User: What chemical problem does this site on the DUF3291 domain-containing protein from Hyellaceae pose for a nanobody?

Target: MIASTTKYTLKEIPAFLRFAILSLKSIYQAQNSNGLIAIKIRVRDFRTLTVWESMEDMKAFRNSQAHFKALQVSDRLGFNQTHTWHTEHIPNWSEAIARINEKLAGNSQT

Starting nanobody: DVQLVESGGGLVQPGGSLRLSCAASESIFDIYAMAWYRQGPGEQRELVAVIRVNGGSNYADSVKGRFTISRDNAKNMVYLLMSNLRPEDTAVYYCNRRGADPWGQGTQVTVSS

Predicted starting complex, target first:
Amino acid sequence: MIASTTKYTLKEIPAFLRFAILSLKSIYQAQNSNGLIAIKIRVRDFRTLTVWESMEDMKAFRNSQAHFKALQVSDRLGFNQTHTWHTEHIPNWSEAIARINEKLAGNSQT
Amino acid sequence: DVQLVESGGGLVQPGGSLRLSCAASESIFDIYAMAWYRQGPGEQRELVAVIRVNGGSNYADSVKGRFTISRDNAKNMVYLLMSNLRPEDTAVYYCNRRGADPWGQGTQVTVSS
């Protein structure tokens, strides 16, 4: 299984409604995607976690119409931090957050 | 934070039908691929059917054409419609996240011969 977690950071709060609408469309498309094993949303800190049967299935979703469009708008309003890894179980939030924080700390050191 | 509660089991005659239900009652923000398993007396737990988040499904050969798995993601519910039941379908039926802990109590299905 392939896990992917994303933390989104808004540069400005006033765009929240537009971000929320586009995010809901992307979430709906993810739910209809092939190979999705789990989707978890944490609204309070703008986190998503998805688990996929294969990297191919995850990449097909990332290149999808709604997700691609949401990314284009979100890059103007803020930025995404994403980490993807191989997993044998569906991660909980503590594990997913620890993994992306470890990646971000490593990137800062390089 | 997801509670798995199986229901809809009971006693039924051969050739009868039952509909099992599985509730995730705590959150609509967490949606999983789900499966039904069954365990007969003294047997290992066996996979019966799987359903993906998108509704795509697969069945064990022993139930193909008789059982139908379905889901409602808005209610976070998963169902198993069992038709043309046979005595060999007698088991405790479990709804689960593809073999992951924790497991529910299950629901007993008994097909009288």

Expert: The site combines a strand with a neighbouring helix end and loops, so a binder must satisfy backbone groups, cover hydrophobic side chains and accommodate polar ones. In the starting model, the nanobody's CDR1 pairs with the target strand from I37 to I41, while CDR2 meets the target's Q31 to L36 and E53. Numbering is sequential along each chain, not by an antibody scheme. All structures and binding effects here come from computation rather than measurement.

User: What happens with F29W in CDR1?

Expert: It is predicted to be deleterious. The binder's F29 makes a backbone hydrogen bond with the target's I41. Tryptophan could make that bond too, but the mutant has no reliable pose, so any difficulty fitting the larger ring is an inference. The starting design remains the running best.

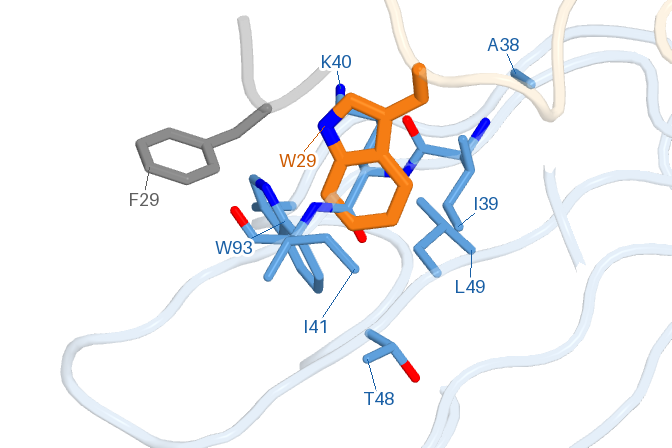
F29W laid onto the earlier pose near target K40 and I41, with the old side chain gray, the new one orange and target residues blue. In every panel, a dashed line is a polar contact in that particular model; the text goes by what most predictions agree on, which may be fewer bonds.

User: And I31L, in the same loop?

Expert: This change is expected to reduce affinity and is dropped. The binder's I31 rests against the target's Q31 and shares a backbone hydrogen bond with its I39. With leucine, the model cannot place the binder with confidence. Isoleucine branches next to the backbone and favors extended strands, a preference that may help here.

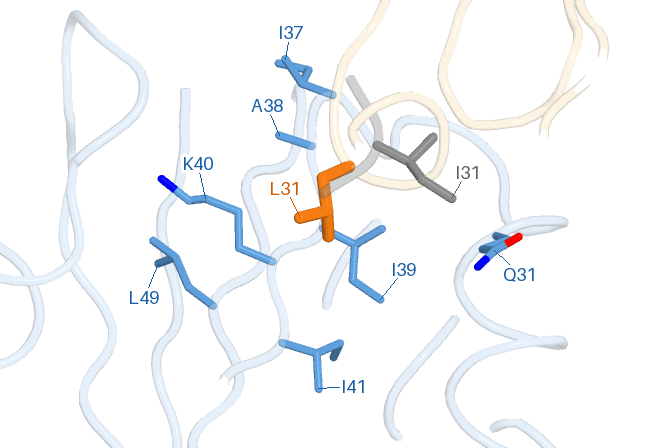
I31L laid onto the earlier pose near target Q31 and I39.

User: What about R52I in CDR2?

Expert: It is predicted to destabilize the complex greatly, so arginine stays. The binder's R52 forms a salt bridge with the target's E53, and no dependable pose emerges without it. Isoleucine offers that carboxylate neither a charge nor a hydrogen bond, which plausibly explains the loss.

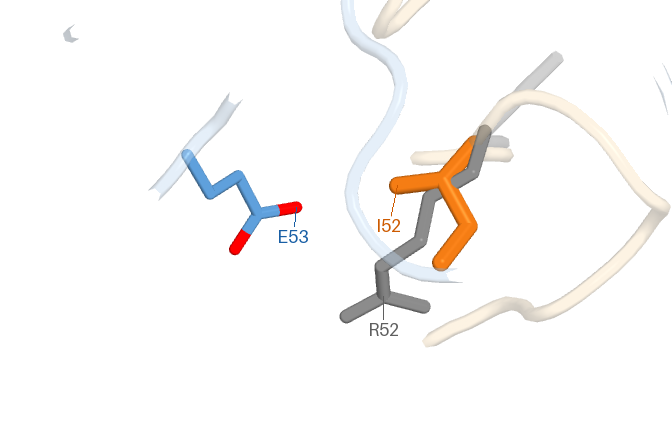
R52I laid onto the earlier pose beside target E53.

User: How does I31N fare?

Expert: It is predicted to be strongly deleterious and is discarded. The binding mode becomes uncertain, leaving isoleucine's contacts with the target's Q31 and I39 unconfirmed. Asparagine is polar and a poor strand former, so it probably suits this position less than a hydrophobic residue does.

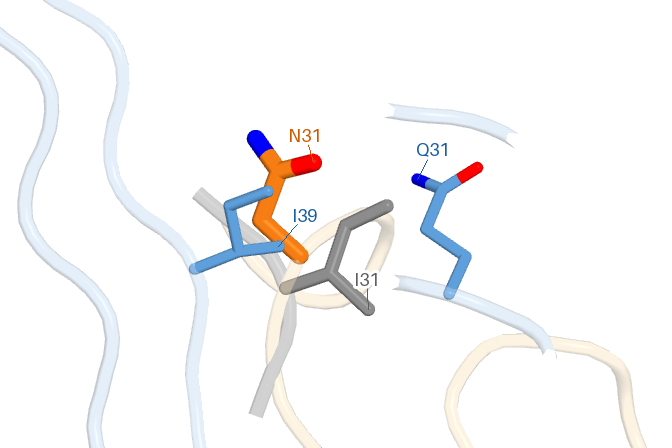
I31N with target Q31 and I39.

User: And I31P?

Expert: Affinity is expected to fall sharply, and no trustworthy pose is found. Proline has no backbone NH and restricts the chain's shape, so it likely disrupts the pairing that the binder's I31 makes with the target's I39. The starting design still leads.

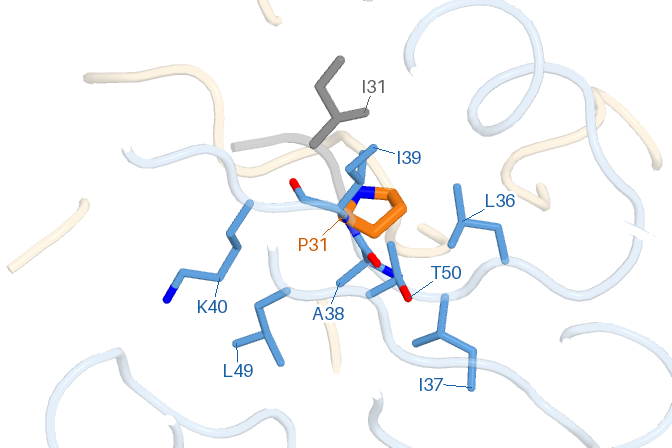
I31P laid onto the earlier pose near target I37, A38 and I39.

User: What does N54H do in CDR2?

Expert: It is predicted to destabilize the complex and is not kept. The binder's N54 makes a backbone hydrogen bond with the target's Q31, touches N32 and hydrogen-bonds to N34. The mutant's placement is unresolved, but a histidine ring may be unable to match the compact amide's geometry.

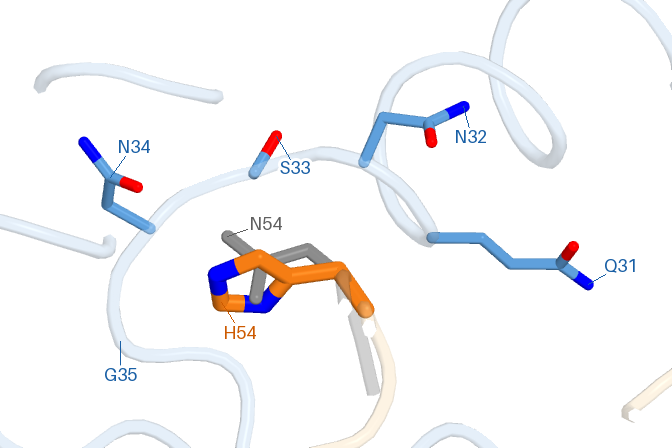
N54H with target Q31 through G35.

User: What about G56K, further along that loop?

Expert: This change is predicted to be beneficial. The binder's G56 has no lasting contact with the target, whereas lysine hydrogen-bonds to the target's N34. Its long side chain and terminal amine seem well suited to reaching this polar loop. G56K becomes the running best.

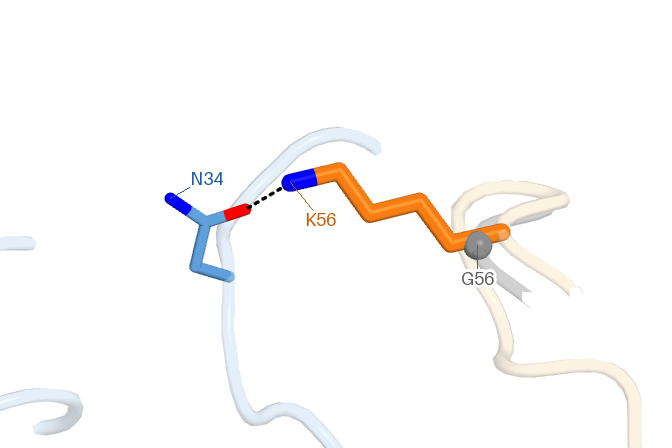
G56K with target N34.

User: How does A100G in CDR3 compare with that?

Expert: It is expected to reduce affinity substantially, so alanine stays. The binder's A100 makes no persistent target contact, yet the mutant lacks a credible pose. Contacts do not explain this, though glycine might loosen CDR3.

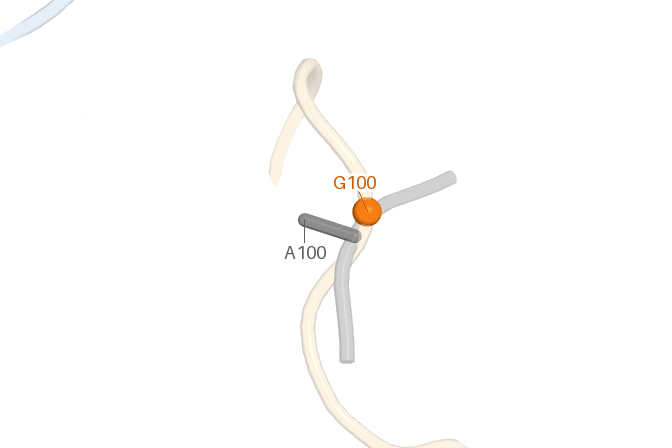
A100G, with no target residue close enough to be drawn.

User: And N54R?

Expert: The change is predicted to be highly deleterious and is dropped. In the running best, the binder's N54 still bonds to the target's Q31 backbone and touches N32, and it also hydrogen-bonds to the S33 backbone. Arginine leaves the pose undetermined. Together with histidine, this suggests that larger side chains fit poorly where the target's helix ends.

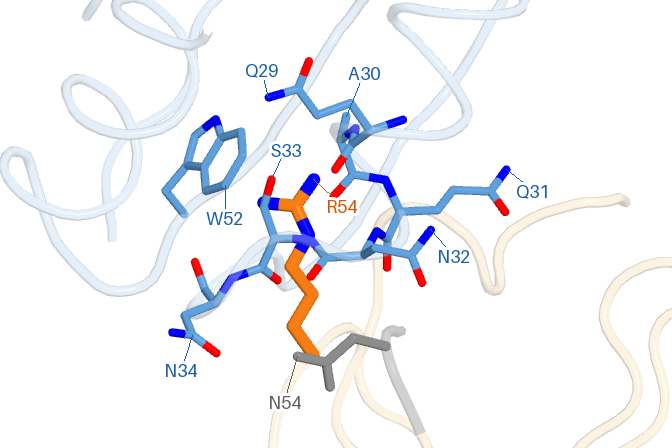
N54R laid onto the earlier pose near target Q31, N32, S33 and N34.

User: What happens to I31L with K56 present?

Expert: It is again expected to reduce affinity. Here the binder's I31 has only its backbone bond with the target's I39, and leucine again gives no convincing pose. Hydrophobicity alone is apparently insufficient, and the running best is unchanged.

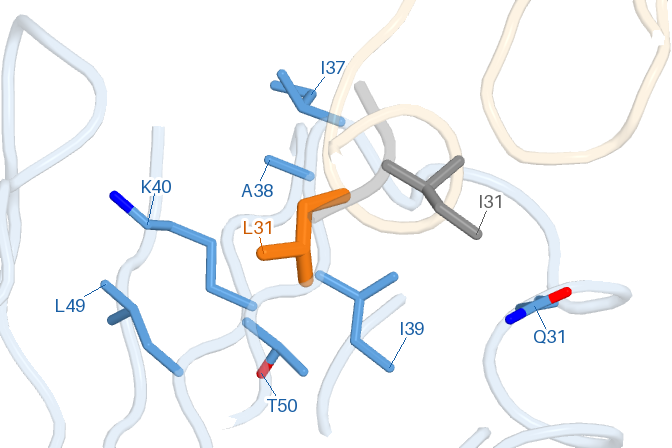
I31L laid onto the earlier pose near target Q31, A38 and I39.

User: What about R52Y?

Expert: It is predicted to stabilize the complex greatly. The binder's R52 salt bridge gives way to a tyrosine that lies against the target's G35, I37 and E53 and hydrogen-bonds to E53. The binder's R98 in CDR3 now supplies a salt bridge to E53 and touches the target's I37.

CDR1 adjusts too: the binder's F29 loses its bond and packing with the target's I41, and the binder's D30 leaves the target's K40 and gains a backbone hydrogen bond to Q31. Unlike isoleucine, tyrosine offers both a broad ring and a hydrogen bond donor, which probably explains their different outcomes. The running best is now R52Y/G56K.

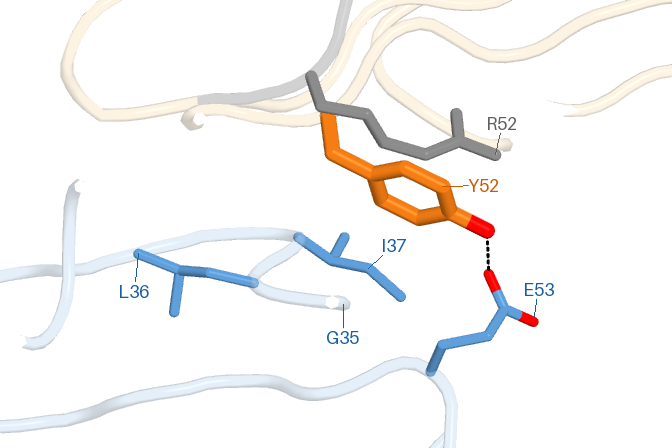
R52Y with target G35, L36, I37 and E53.

User: How does Y32L in CDR1 do?

Expert: It is predicted to be deleterious. The binder's Y32 spans the target's A38, K40 and I90, while leucine reaches only A38. The binder's N54 also loses its backbone bond to the target's Q31. Leucine seems too short to cover this patch, and tyrosine stays.

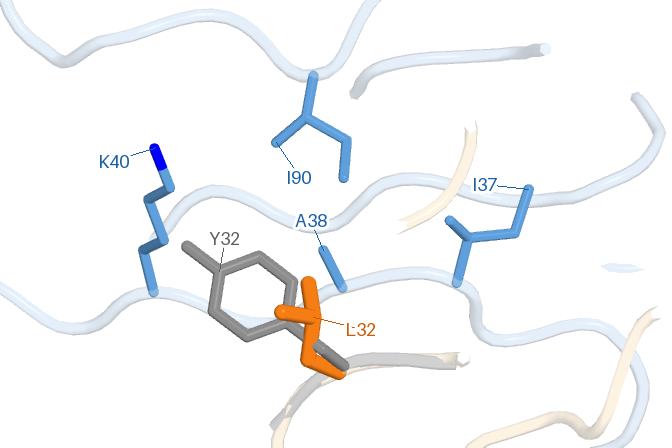
Y32L with target I37, A38, K40 and I90.

User: And I31F?

Expert: This mutant is expected to enhance affinity. Both isoleucine and phenylalanine make the backbone bond with the target's I39 and pack against that residue, so the contacts do not explain the gain. A rigid, flat ring may cover the surface more closely. I31F/R52Y/G56K becomes the running best.

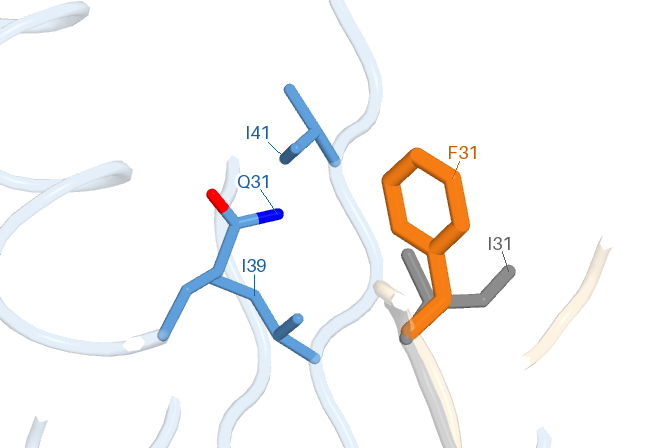
I31F with target Q31, I39 and I41.

User: What does Y32L do alongside F31?

Expert: Here it is predicted to destabilize the complex severely and is discarded. Leucine again keeps the target's A38 but loses K40 and I90, supporting the inference that tyrosine's reach matters. These contacts do not show why the penalty is larger.

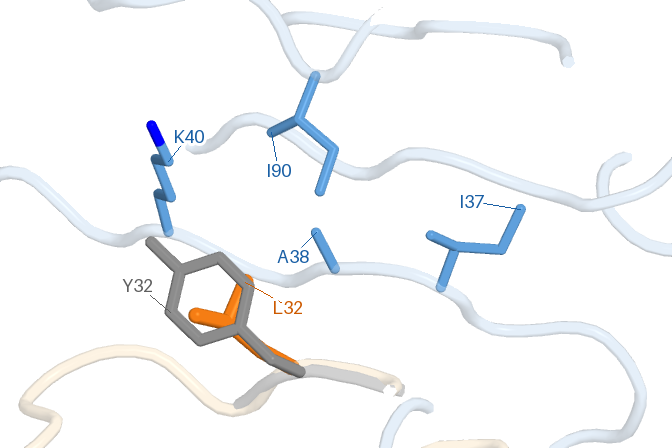
Y32L with target I37, A38, K40 and I90.

User: What about V53I in CDR2?

Expert: It is predicted to be neutral. Like the binder's V53, isoleucine nestles against the target's Q31 and L36. It adds contact with A38 but loses valine's backbone bond with L36, and the two effects may cancel. The running best keeps valine.

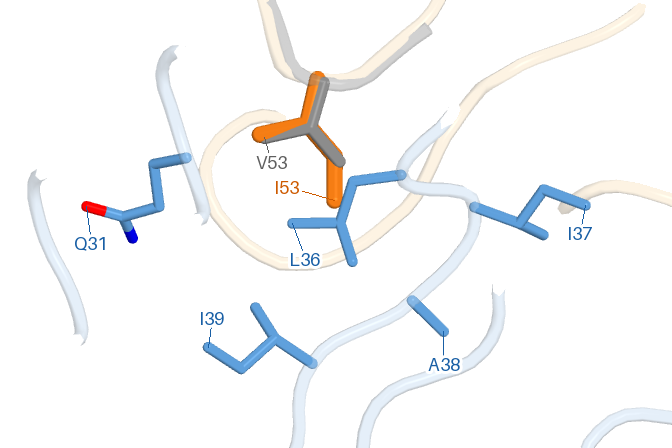
V53I with target Q31, L36 and A38.

User: And F31M?

Expert: Affinity is expected to decline, so phenylalanine stays. Methionine preserves the backbone bond and packing with the target's I39 and also touches its Q31, but the binder's R98 loses contact with the target's M1. That loss, or the cost of ordering a flexible side chain, may outweigh the added contact.

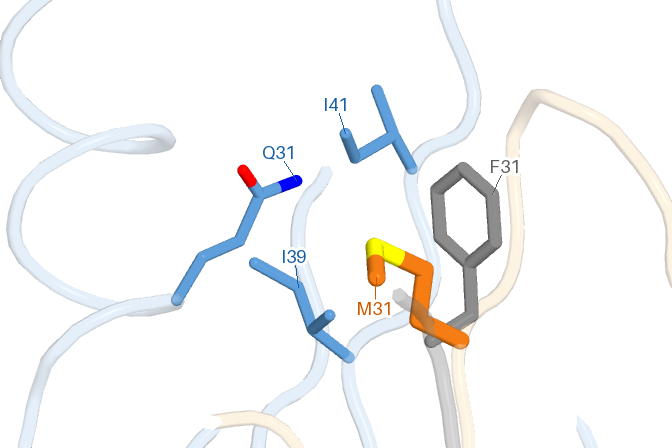
F31M with target Q31, I39 and I41.

User: Which design is best overall?

Expert: I31F/R52Y/G56K has a confidently modelled interface and is predicted to stabilize the complex far more than the starting design.

Final nanobody: DVQLVESGGGLVQPGGSLRLSCAASESIFDFYAMAWYRQGPGEQRELVAVIYVNGKSNYADSVKGRFTISRDNAKNMVYLLMSNLRPEDTAVYYCNRRGADPWGQGTQVTVSS

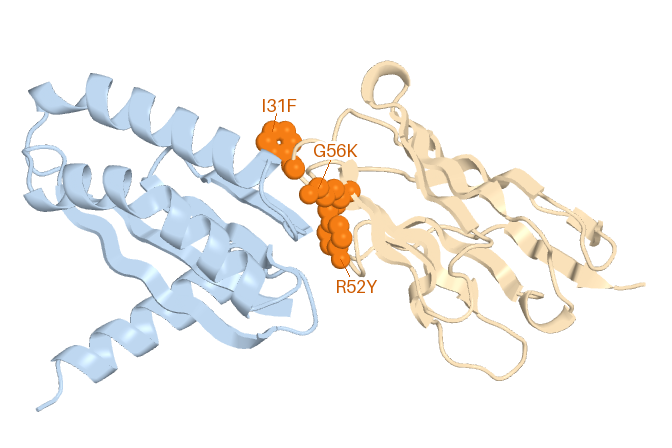
The whole final complex, with the target pale blue, the binder pale orange and side chains that differ from the start as orange spheres.

User: What does this target want from a binder?

Expert: The predictions favor backbone pairing between the binder's F31 and A33 and the target's I39 and I37, covered by hydrophobic side chains. Phenylalanine is the preferred residue tried at binder position 31, and tyrosine at 32 reaches across the target's A38, K40 and I90.

In CDR2, they favor tyrosine at 52 to cover the target's I37 and bond to E53, with the binder's R98 supplying the positive charge. Position 53 accepts valine or isoleucine against the target's L36. A compact asparagine at 54 and a lysine at 56 suit the polar loop around the target's N34.

They disfavor leucine, methionine and especially asparagine or proline at binder position 31, leucine at 32, isoleucine at 52, and histidine or arginine at 54. Tryptophan at 29 and glycine at 100 are also predicted to be deleterious, the latter even though alanine there has no steady contact with the target.